# Designing a minibinder for ribosomal protein bL9

The target was the large ribosomal subunit protein bL9 from Cytophagales, or possibly one domain of it.

Target sequence: MEIILKTDIKGLGYKNDLVDVKPGYGRNYLIPQGYAVLATSSNKKILAENIKQAAHKAEKLKADAEALAAKLADVTLEIKAKIGETGKIFGKVTTLQISDALAAQGFDIDRKKISINTPVEGAGEFSAEVDLHREVKTDVKFVVVAE

Starting minibinder sequence: GPNVKSKYFVDEDGYFNLILEIDGDIMGVQIKMKDKDKELDDEKVEEIIKETVKIYEENGVDAAYNYLYERLKELLQ

A model of the two together, with the target as the first chain:
């Protein structure tokens, strides 16, 4: 069955995407939970008109995200961690720590928009991916140092 | 801890279907099972979900989704 997403769903798509799913998944979970609506011709027409009317705002949002990405490219965060004698970290570097470090630099970025895609197992230089917009993703550098 | 909601089932066509919500981030998985008559190991599924939540807290939604999908694929195929 073809559905229109009402929210972002990792693994299926973004809000307003047209996706095809098994009927049971759509009718029994996605639609009743409010995550999607059936992609009827009426709902497709409403979607297309809503996208058209929002086009100028969408362009501004993307441009703002690109400007923020450019600013983040010049930033290196410092993350303090407990490091043992072998150079291994006790615990893990979290997205909350990255978000807090960004806030200390004046960037208000929700930890839900931050991903650490490689294991951080010791001191060194690393990057976190920041999801600023559907079309704008950027890396933010951070260094892990001993407390 | 994070607010976690999960639901999963195997449909008549042999697809494993899952929705996992963690603090408002939603992950959806559909995996065709290799053997649709194979009994689903709910204990392993719940273990994978529990570890997925840990990865979400530490590394974010993309890392969590990749872990969730790959481990479920290994279990189901």
């Amino acid at each position: 069955m073809e559905i229109i997403l009402k929210t972002d769903i990792k693994g299926l798509g973004y809000k307003n995407d047209l996706v095809d799913v098994k009927p049971g998944y759509g009718r029994n979970y996605l639609i009743p939970q409010g995550y999607a609506v059936l992609a009827t011709s009426s709902n497709k027409k409403i979607l297309a008109e809503n996208i058209k009317q929002a086009a100028h705002k969408a362009e501004k949002l993307k441009a703002d995200a690109e400007a923020l990405a450019a600013k983040l490219a010049d930033v290196t965060l410092e993350i303090k961690a407990k490091i043992g004698e072998t150079g291994k970290i006790f615990g893990k570097v979290t997205t909350l720590q990255i978000s807090d470090a960004l806030a200390a630099q004046g960037f208000d970025i929700d930890r839900k928009k931050i991903s650490i895609n490689t294991p951080v197992e010791g001191a060194g230089e690393f990057s976190a991916e920041v999801d600023l917009h559907r079309e704008v993703k950027t890396d933010v550098k951070f260094v892990v140092v001993a407390e | 801890g994070p607010n976690v909601k999960s639901k999963y089932f195997v449909d008549e066509d042999g697809y494993f279907n899952l929705i996992l919500e963690i603090d408002g981030d939603i992950m959806g998985v559909q995996i065709k099972m290799k053997d649709k008559d194979k009994e689903l190991d709910d204990e392993k599924v719940e273990e994978i979900i529990k570890e997925t939540v840990k990865i979400y807290e530490e590394n974010g939604v993309d890392a969590a989704y990749n872990y969730l999908y790959e481990r479920l694929k290994e279990l189901l195929q």

All structures and binding outcomes described here were computed, and none was measured in an assay.

## Trial 1: E58D and V61L

Following E58D and V61L, predicted binding was greatly enhanced. The starting design had lacked a reliable docked position. Now Asp58, in the binder's first helix, formed a salt bridge with target Lys92, lay against Thr94 and shared a backbone hydrogen bond with Thr95. Leu61, in the second helix, rested against target Lys10. Neither mutation could be credited on this trial alone. Both were kept, and this design became the reference, the best so far and the basis for further mutations.

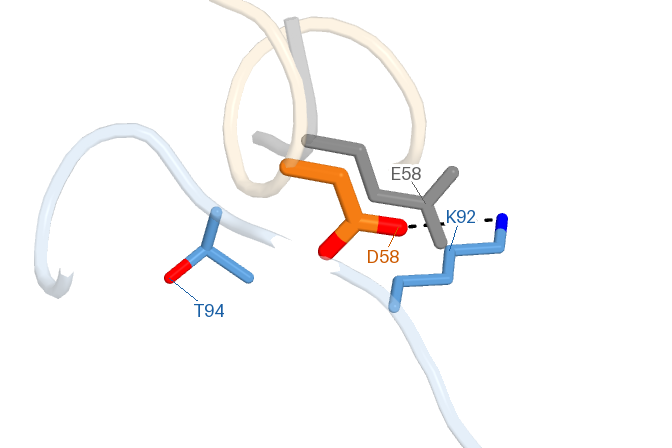
E58D beside target Lys92 and Thr94, with the old side chain in gray, the new one in orange and target residues in blue. Throughout, dashed lines are the polar contacts of just the one model drawn; only those that persist from model to model count as bonds in the text.

## Trial 2: D11R

With D11R, the complex was predicted to form far less readily. Asp11, in the binder's first strand, had only grazed target Lys22, yet arginine left the binder without a dependable placement. A positive charge near that lysine may have been repulsive.

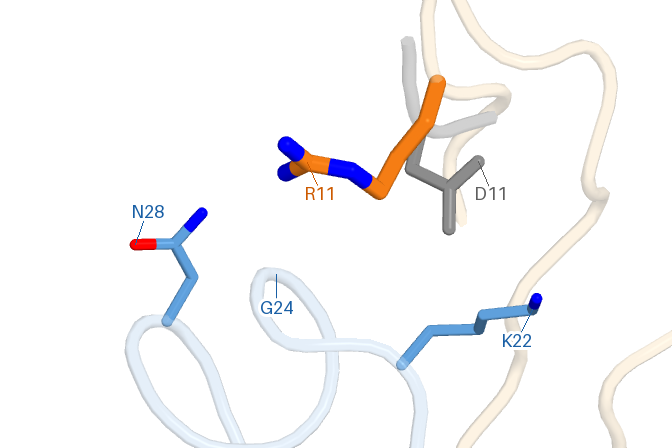
D11R with target Lys22, Gly24 and Asn28.

## Trial 3: Y65N

The Y65N variant was expected to bind far less tightly than the reference. Tyr65, in the binder's second helix, had covered target Lys10 and Gly11, and without it no convincing complex emerged. Small, polar asparagine probably could not replace the ring's broad packing surface.

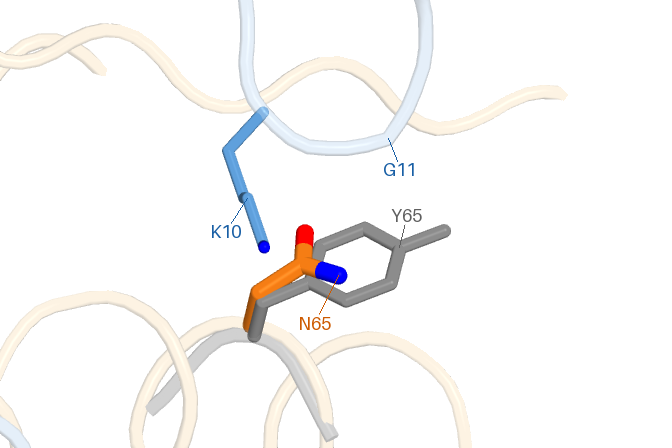
Y65N with target Lys10 and Gly11.

## Trial 4: D58N

For D58N, the prediction was much worse binding. Asn58 still reached target Lys92 and kept the backbone bond to Thr95, but lost the salt bridge and the Thr94 contact. Binder Asp62 also lost its backbone hydrogen bond to target Ser115. Since asparagine is nearly the same size as aspartate, the missing charge was the likely cause.

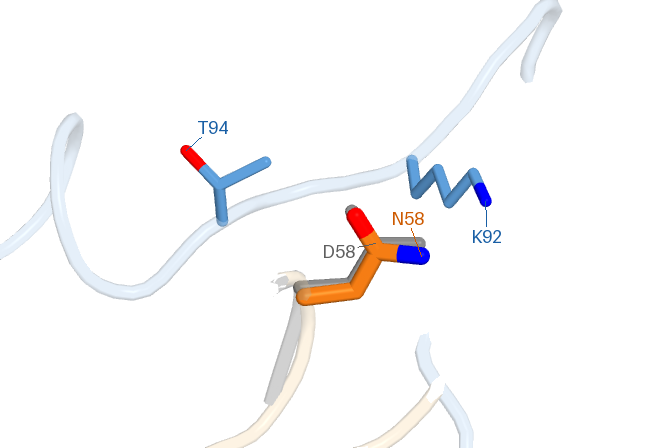
D58N with target Lys92 and Thr94.

## Trial 5: L61P

Following L61P, predicted binding was reduced. Pro61 retained contact with target Lys10 and added one with Lys112, while binder Met27 slipped off Lys10. Proline restricts the backbone and is shorter than leucine, either of which could have disturbed the fit.

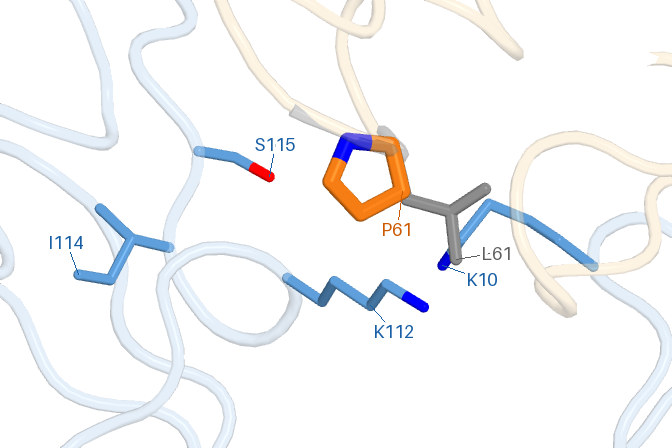
L61P with target Lys10, Lys112, Ile114 and Ser115.

## Trial 6: L18V

With L18V, the complex was predicted to form about as readily as before. This position in the binder's second strand gave up a backbone hydrogen bond to target Tyr25 and remained only in faint contact. Meanwhile, binder Phe9 settled against Tyr25 and binder Asp13 formed a salt bridge with target Lys22. The gains may have offset the loss, and Leu18 was retained.

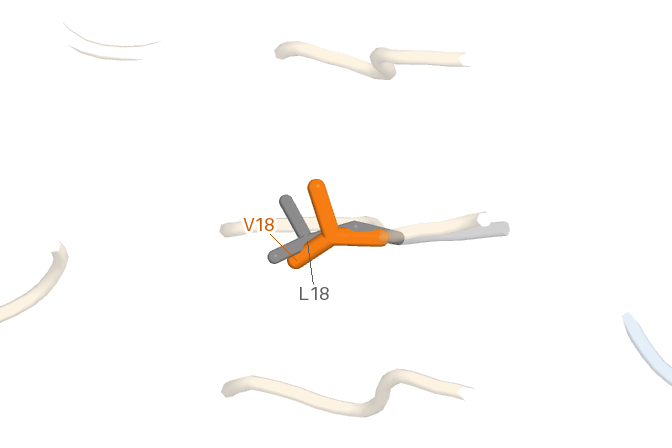
L18V, with no target residue close enough to be drawn.

## Trial 7: L61V

The L61V variant was expected to bind less tightly than the reference. Both side chains met target Lys10, so the contacts did not explain the difference, although leucine reaches farther and suits a helix better. This reversion also separated the first pair of mutations: E58D alone sufficed for a docked model, and V61L added a further benefit.

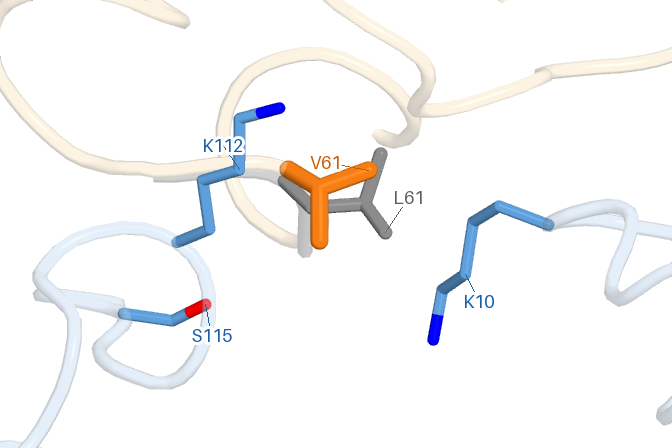
L61V with target Lys10, Lys112 and Ser115.

## Trial 8: E57Y and D58A

For E57Y with D58A, the prediction was worse binding. In the binder's first helix, position 57 exchanged a backbone hydrogen bond to target Arg111 for packing against it. Ala58 held the backbone bond to target Thr95 but lost Lys92 and Thr94. Binder Asp62 and Ala63 lost their backbone bonds to target Ser115 and Asn117. The missing salt bridge plausibly contributed, but the two mutations could not be judged separately.

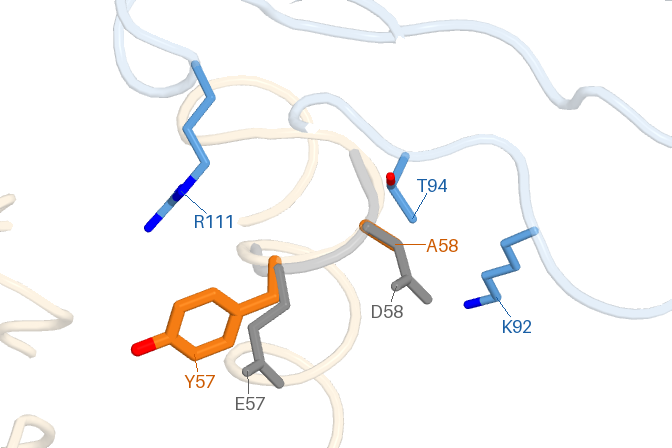
E57Y and D58A with target Lys92, Thr94 and Arg111.

## Trial 9: D23E and I26P

Following D23E and I26P, predicted binding was reduced. Glu23, in a binder loop, preserved the backbone hydrogen bond to target Lys112. Pro26, in the third strand, preserved the packing with target Ile9 and Tyr35 and the backbone bond with Lys10. Binder Ile19, however, withdrew from target Tyr25 and Leu30. Proline might have distorted the sheet, but neither mutation was tested alone.

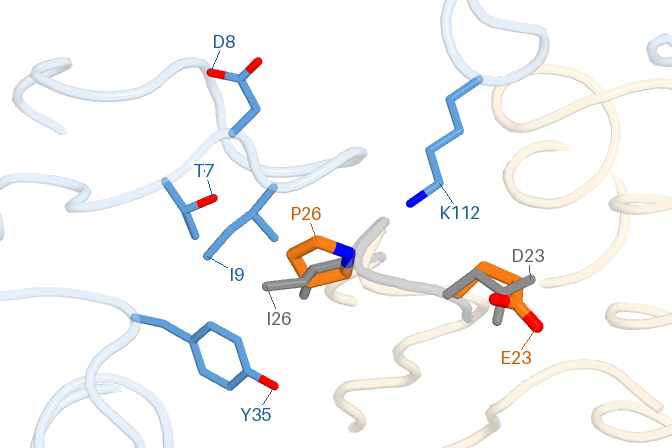
D23E and I26P with target Ile9, Tyr35 and Lys112.

## Trial 10: I19Y

With I19Y, the complex was predicted to form about as readily as the reference complex. Ile19, in the binder's second strand, had nestled among target Tyr25, Tyr29, Leu30 and Tyr35, whereas tyrosine only brushed Tyr25, Gln33 and Tyr35. Binder Leu18 lost its bond to Tyr25, and binder Asn59 its packing with target Ile116. The contacts did not explain why these losses were tolerated, and the mutation was not adopted.

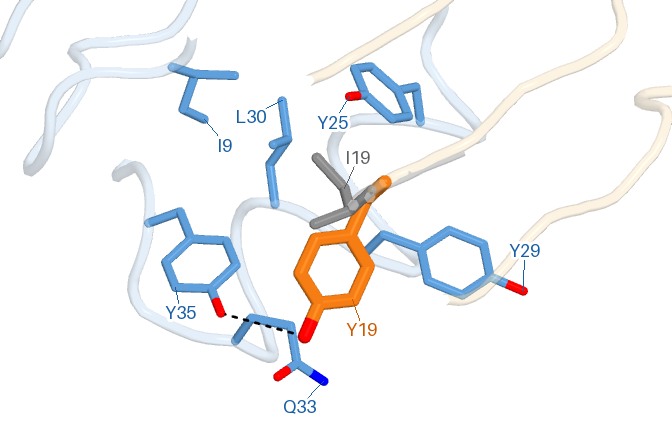
I19Y with target Tyr25, Tyr29, Leu30, Gln33 and Tyr35.

## Trial 11: D58Q

The D58Q variant was expected to bind far less tightly than the reference. Gln58 kept none of aspartate's contacts with target Lys92, Thr94 and Thr95, and binder Ala63 lost its backbone bond to target Asn117. Taken with the other variants here, including the original glutamate, this suggested that both a negative charge and a short side chain mattered.

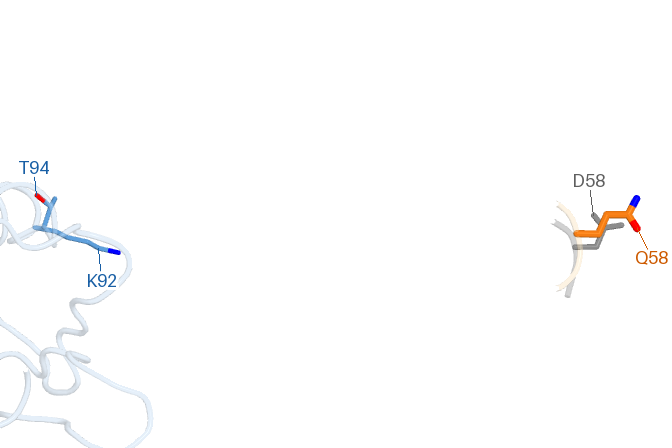
D58Q with target Lys92 and Thr94.

## Trial 12: D23Y

For D23Y, the prediction was much worse binding. The binder loop kept its backbone bond to target Lys112, and binder Asp25 moved against that lysine, but the Ala63 bond to target Asn117 disappeared. These changes did not fully explain the large decline. A bulky, neutral ring may have suited the loop and its positively charged neighbors poorly.

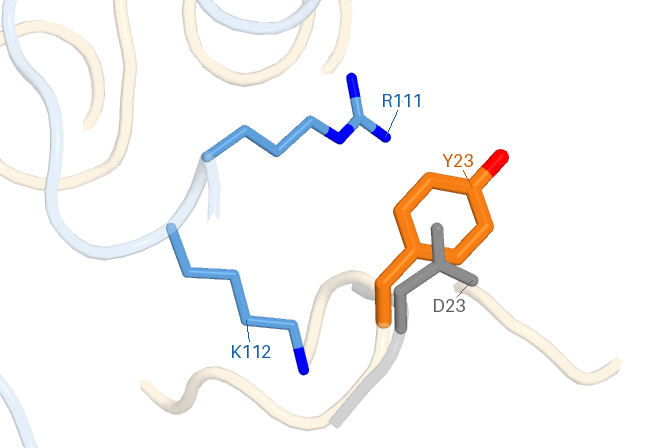
D23Y with target Arg111 and Lys112.

## Trial 13: I26W

Following I26W, predicted binding was sharply reduced. Binder Ile26 had fitted against target Ile9 and Tyr35 while its backbone paired with Lys10. With tryptophan, the binder could not be placed reliably, probably because the indole was too large for the site.

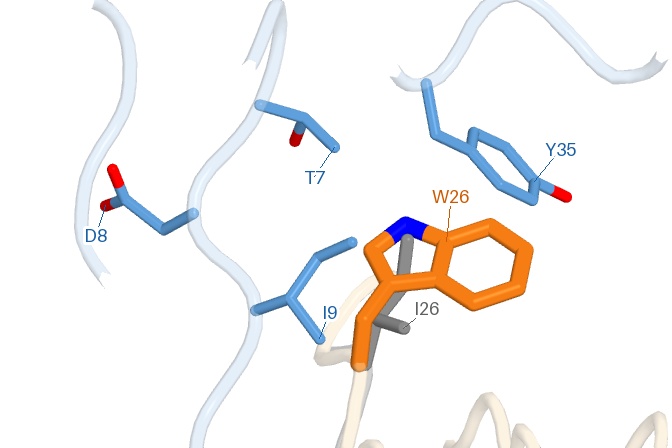
I26W with target Thr7, Asp8, Ile9 and Tyr35.

## Trial 14: E21F and A63L

With E21F and A63L, the complex was predicted to form far less readily. In the binder's second strand, Phe21 could not reproduce glutamate's hydrogen bond to target Tyr35 and merely skimmed it. In the second helix, Leu63 lost the backbone bond to target Asn117, making only slight contact with it and Ile116. Binder Asp62 also lost its bond to target Ser115. Lost polarity, added bulk or both could have been responsible.

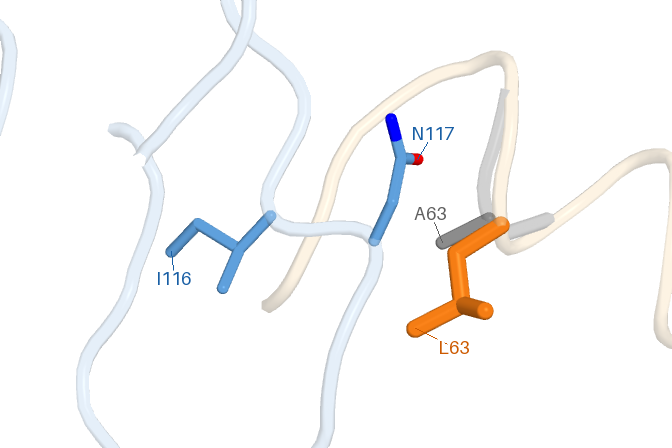
A63L with target Ile116 and Asn117.

## Trial 15: V29L

The V29L variant was expected to bind more tightly than the reference, and so replaced it. Val29, in the binder's third strand, had scarcely reached target Tyr25, whereas Leu29 made a backbone hydrogen bond to it. Binder Phe9 gained contact with Tyr25, binder Gln30 met target Val21, and binder Asp13 formed a salt bridge with target Lys22, although binder Ile19 left Tyr25 and Leu30. Because the new bond used the backbone, leucine probably helped by adjusting how the sheet sat.

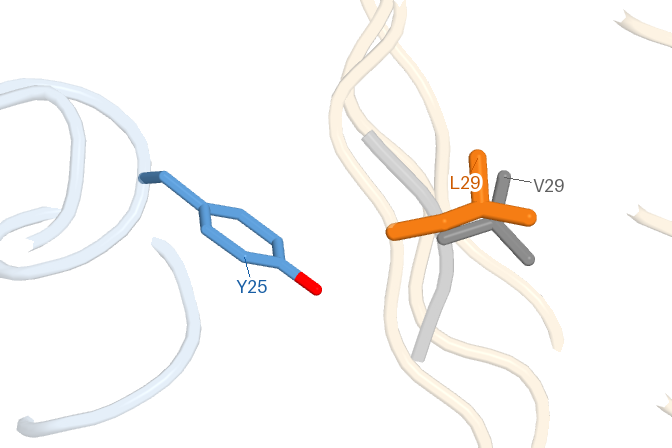
V29L with target Tyr25.

## Trial 16: D62N

For D62N, the prediction was much better binding, and this design became the reference. Asp62, in the binder's second helix, had formed a salt bridge with target Lys10 but also lay near negatively charged Glu129. Asn62 hydrogen-bonded to both, stayed against target Ser115 and bonded to it through the backbone. An amide can both donate and accept hydrogen bonds, so relieving the repulsion while still engaging Lys10 apparently outweighed losing the salt bridge.

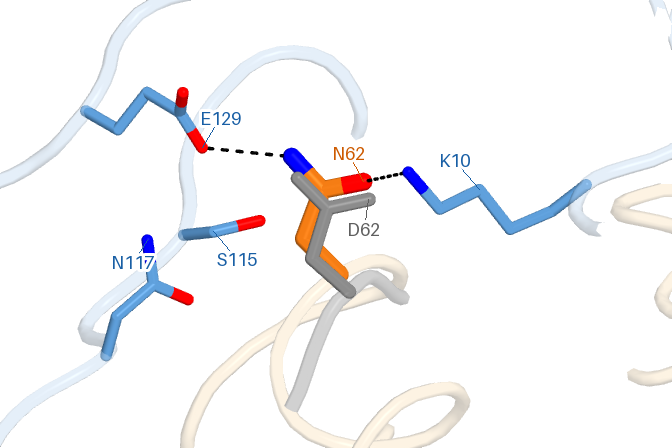
D62N with target Lys10, Ser115, Asn117 and Glu129.

## Trial 17: D13R

Following D13R, predicted binding was sharply reduced. Asp13, in a binder loop, had paired with target Lys22, but arginine found no lasting partner. Binder Tyr8, Phe9 and Gln30 lost contacts with target Tyr29, Gly24 and Val21, respectively. New packing of binder Ile19 with Leu30 and Gln30 with Lys22 did not compensate, probably because the charge reversal had turned attraction into repulsion.

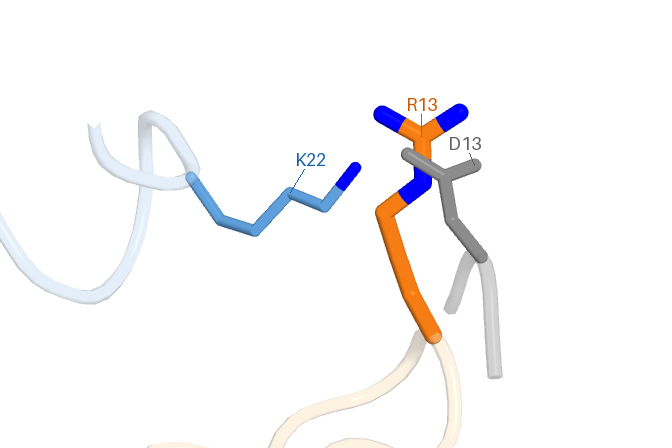
D13R with target Lys22.

## The final design and the target's preferences

The best design came from trial 16 and carried V29L, E58D, V61L and D62N. It had a confidently modelled interface and was predicted to bind far better than the starting design.

Final sequence: GPNVKSKYFVDEDGYFNLILEIDGDIMGLQIKMKDKDKELDDEKVEEIIKETVKIYEDNGLNAAYNYLYERLKELLQ

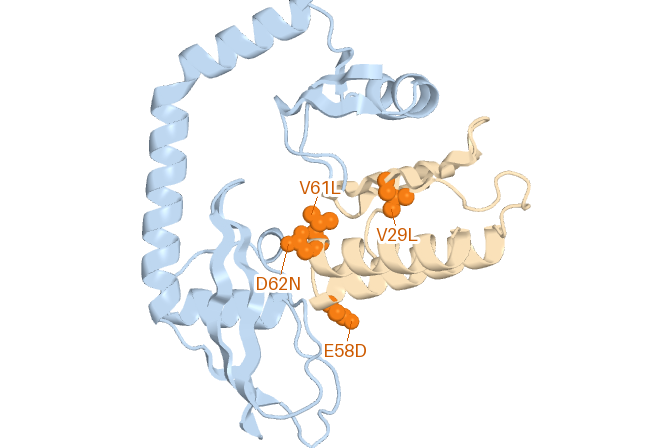
The final complex, with the target in pale blue, the binder in pale orange and side chains that differ from the start as orange spheres.

The predictions favored charges matched to their surroundings. Binder position 58 preferred a short acid beside target Lys92, and positions 11 and 13 preferred aspartate to arginine near target Lys22. Aspartate also beat tyrosine at position 23, beside target Lys112. Position 62, between target Lys10 and Glu129, did better with a neutral amide.

Around target Lys10, the favored packing came from leucine at binder position 61 and an aromatic ring at 65. Isoleucine at 26 fitted target Ile9 and Tyr35, and leucine at 29 supported a backbone bond to target Tyr25. Positions 18 and 19 each tolerated the one substitution tried.

The predictions argued against arginine near target Lys22, a neutral or longer side chain at binder position 58, tryptophan at 26, asparagine at 65, and valine or proline at 61. They also disfavored placing bulky hydrophobic residues at 21 and 63 together, where the binder made hydrogen bonds to target Tyr35 and Asn117.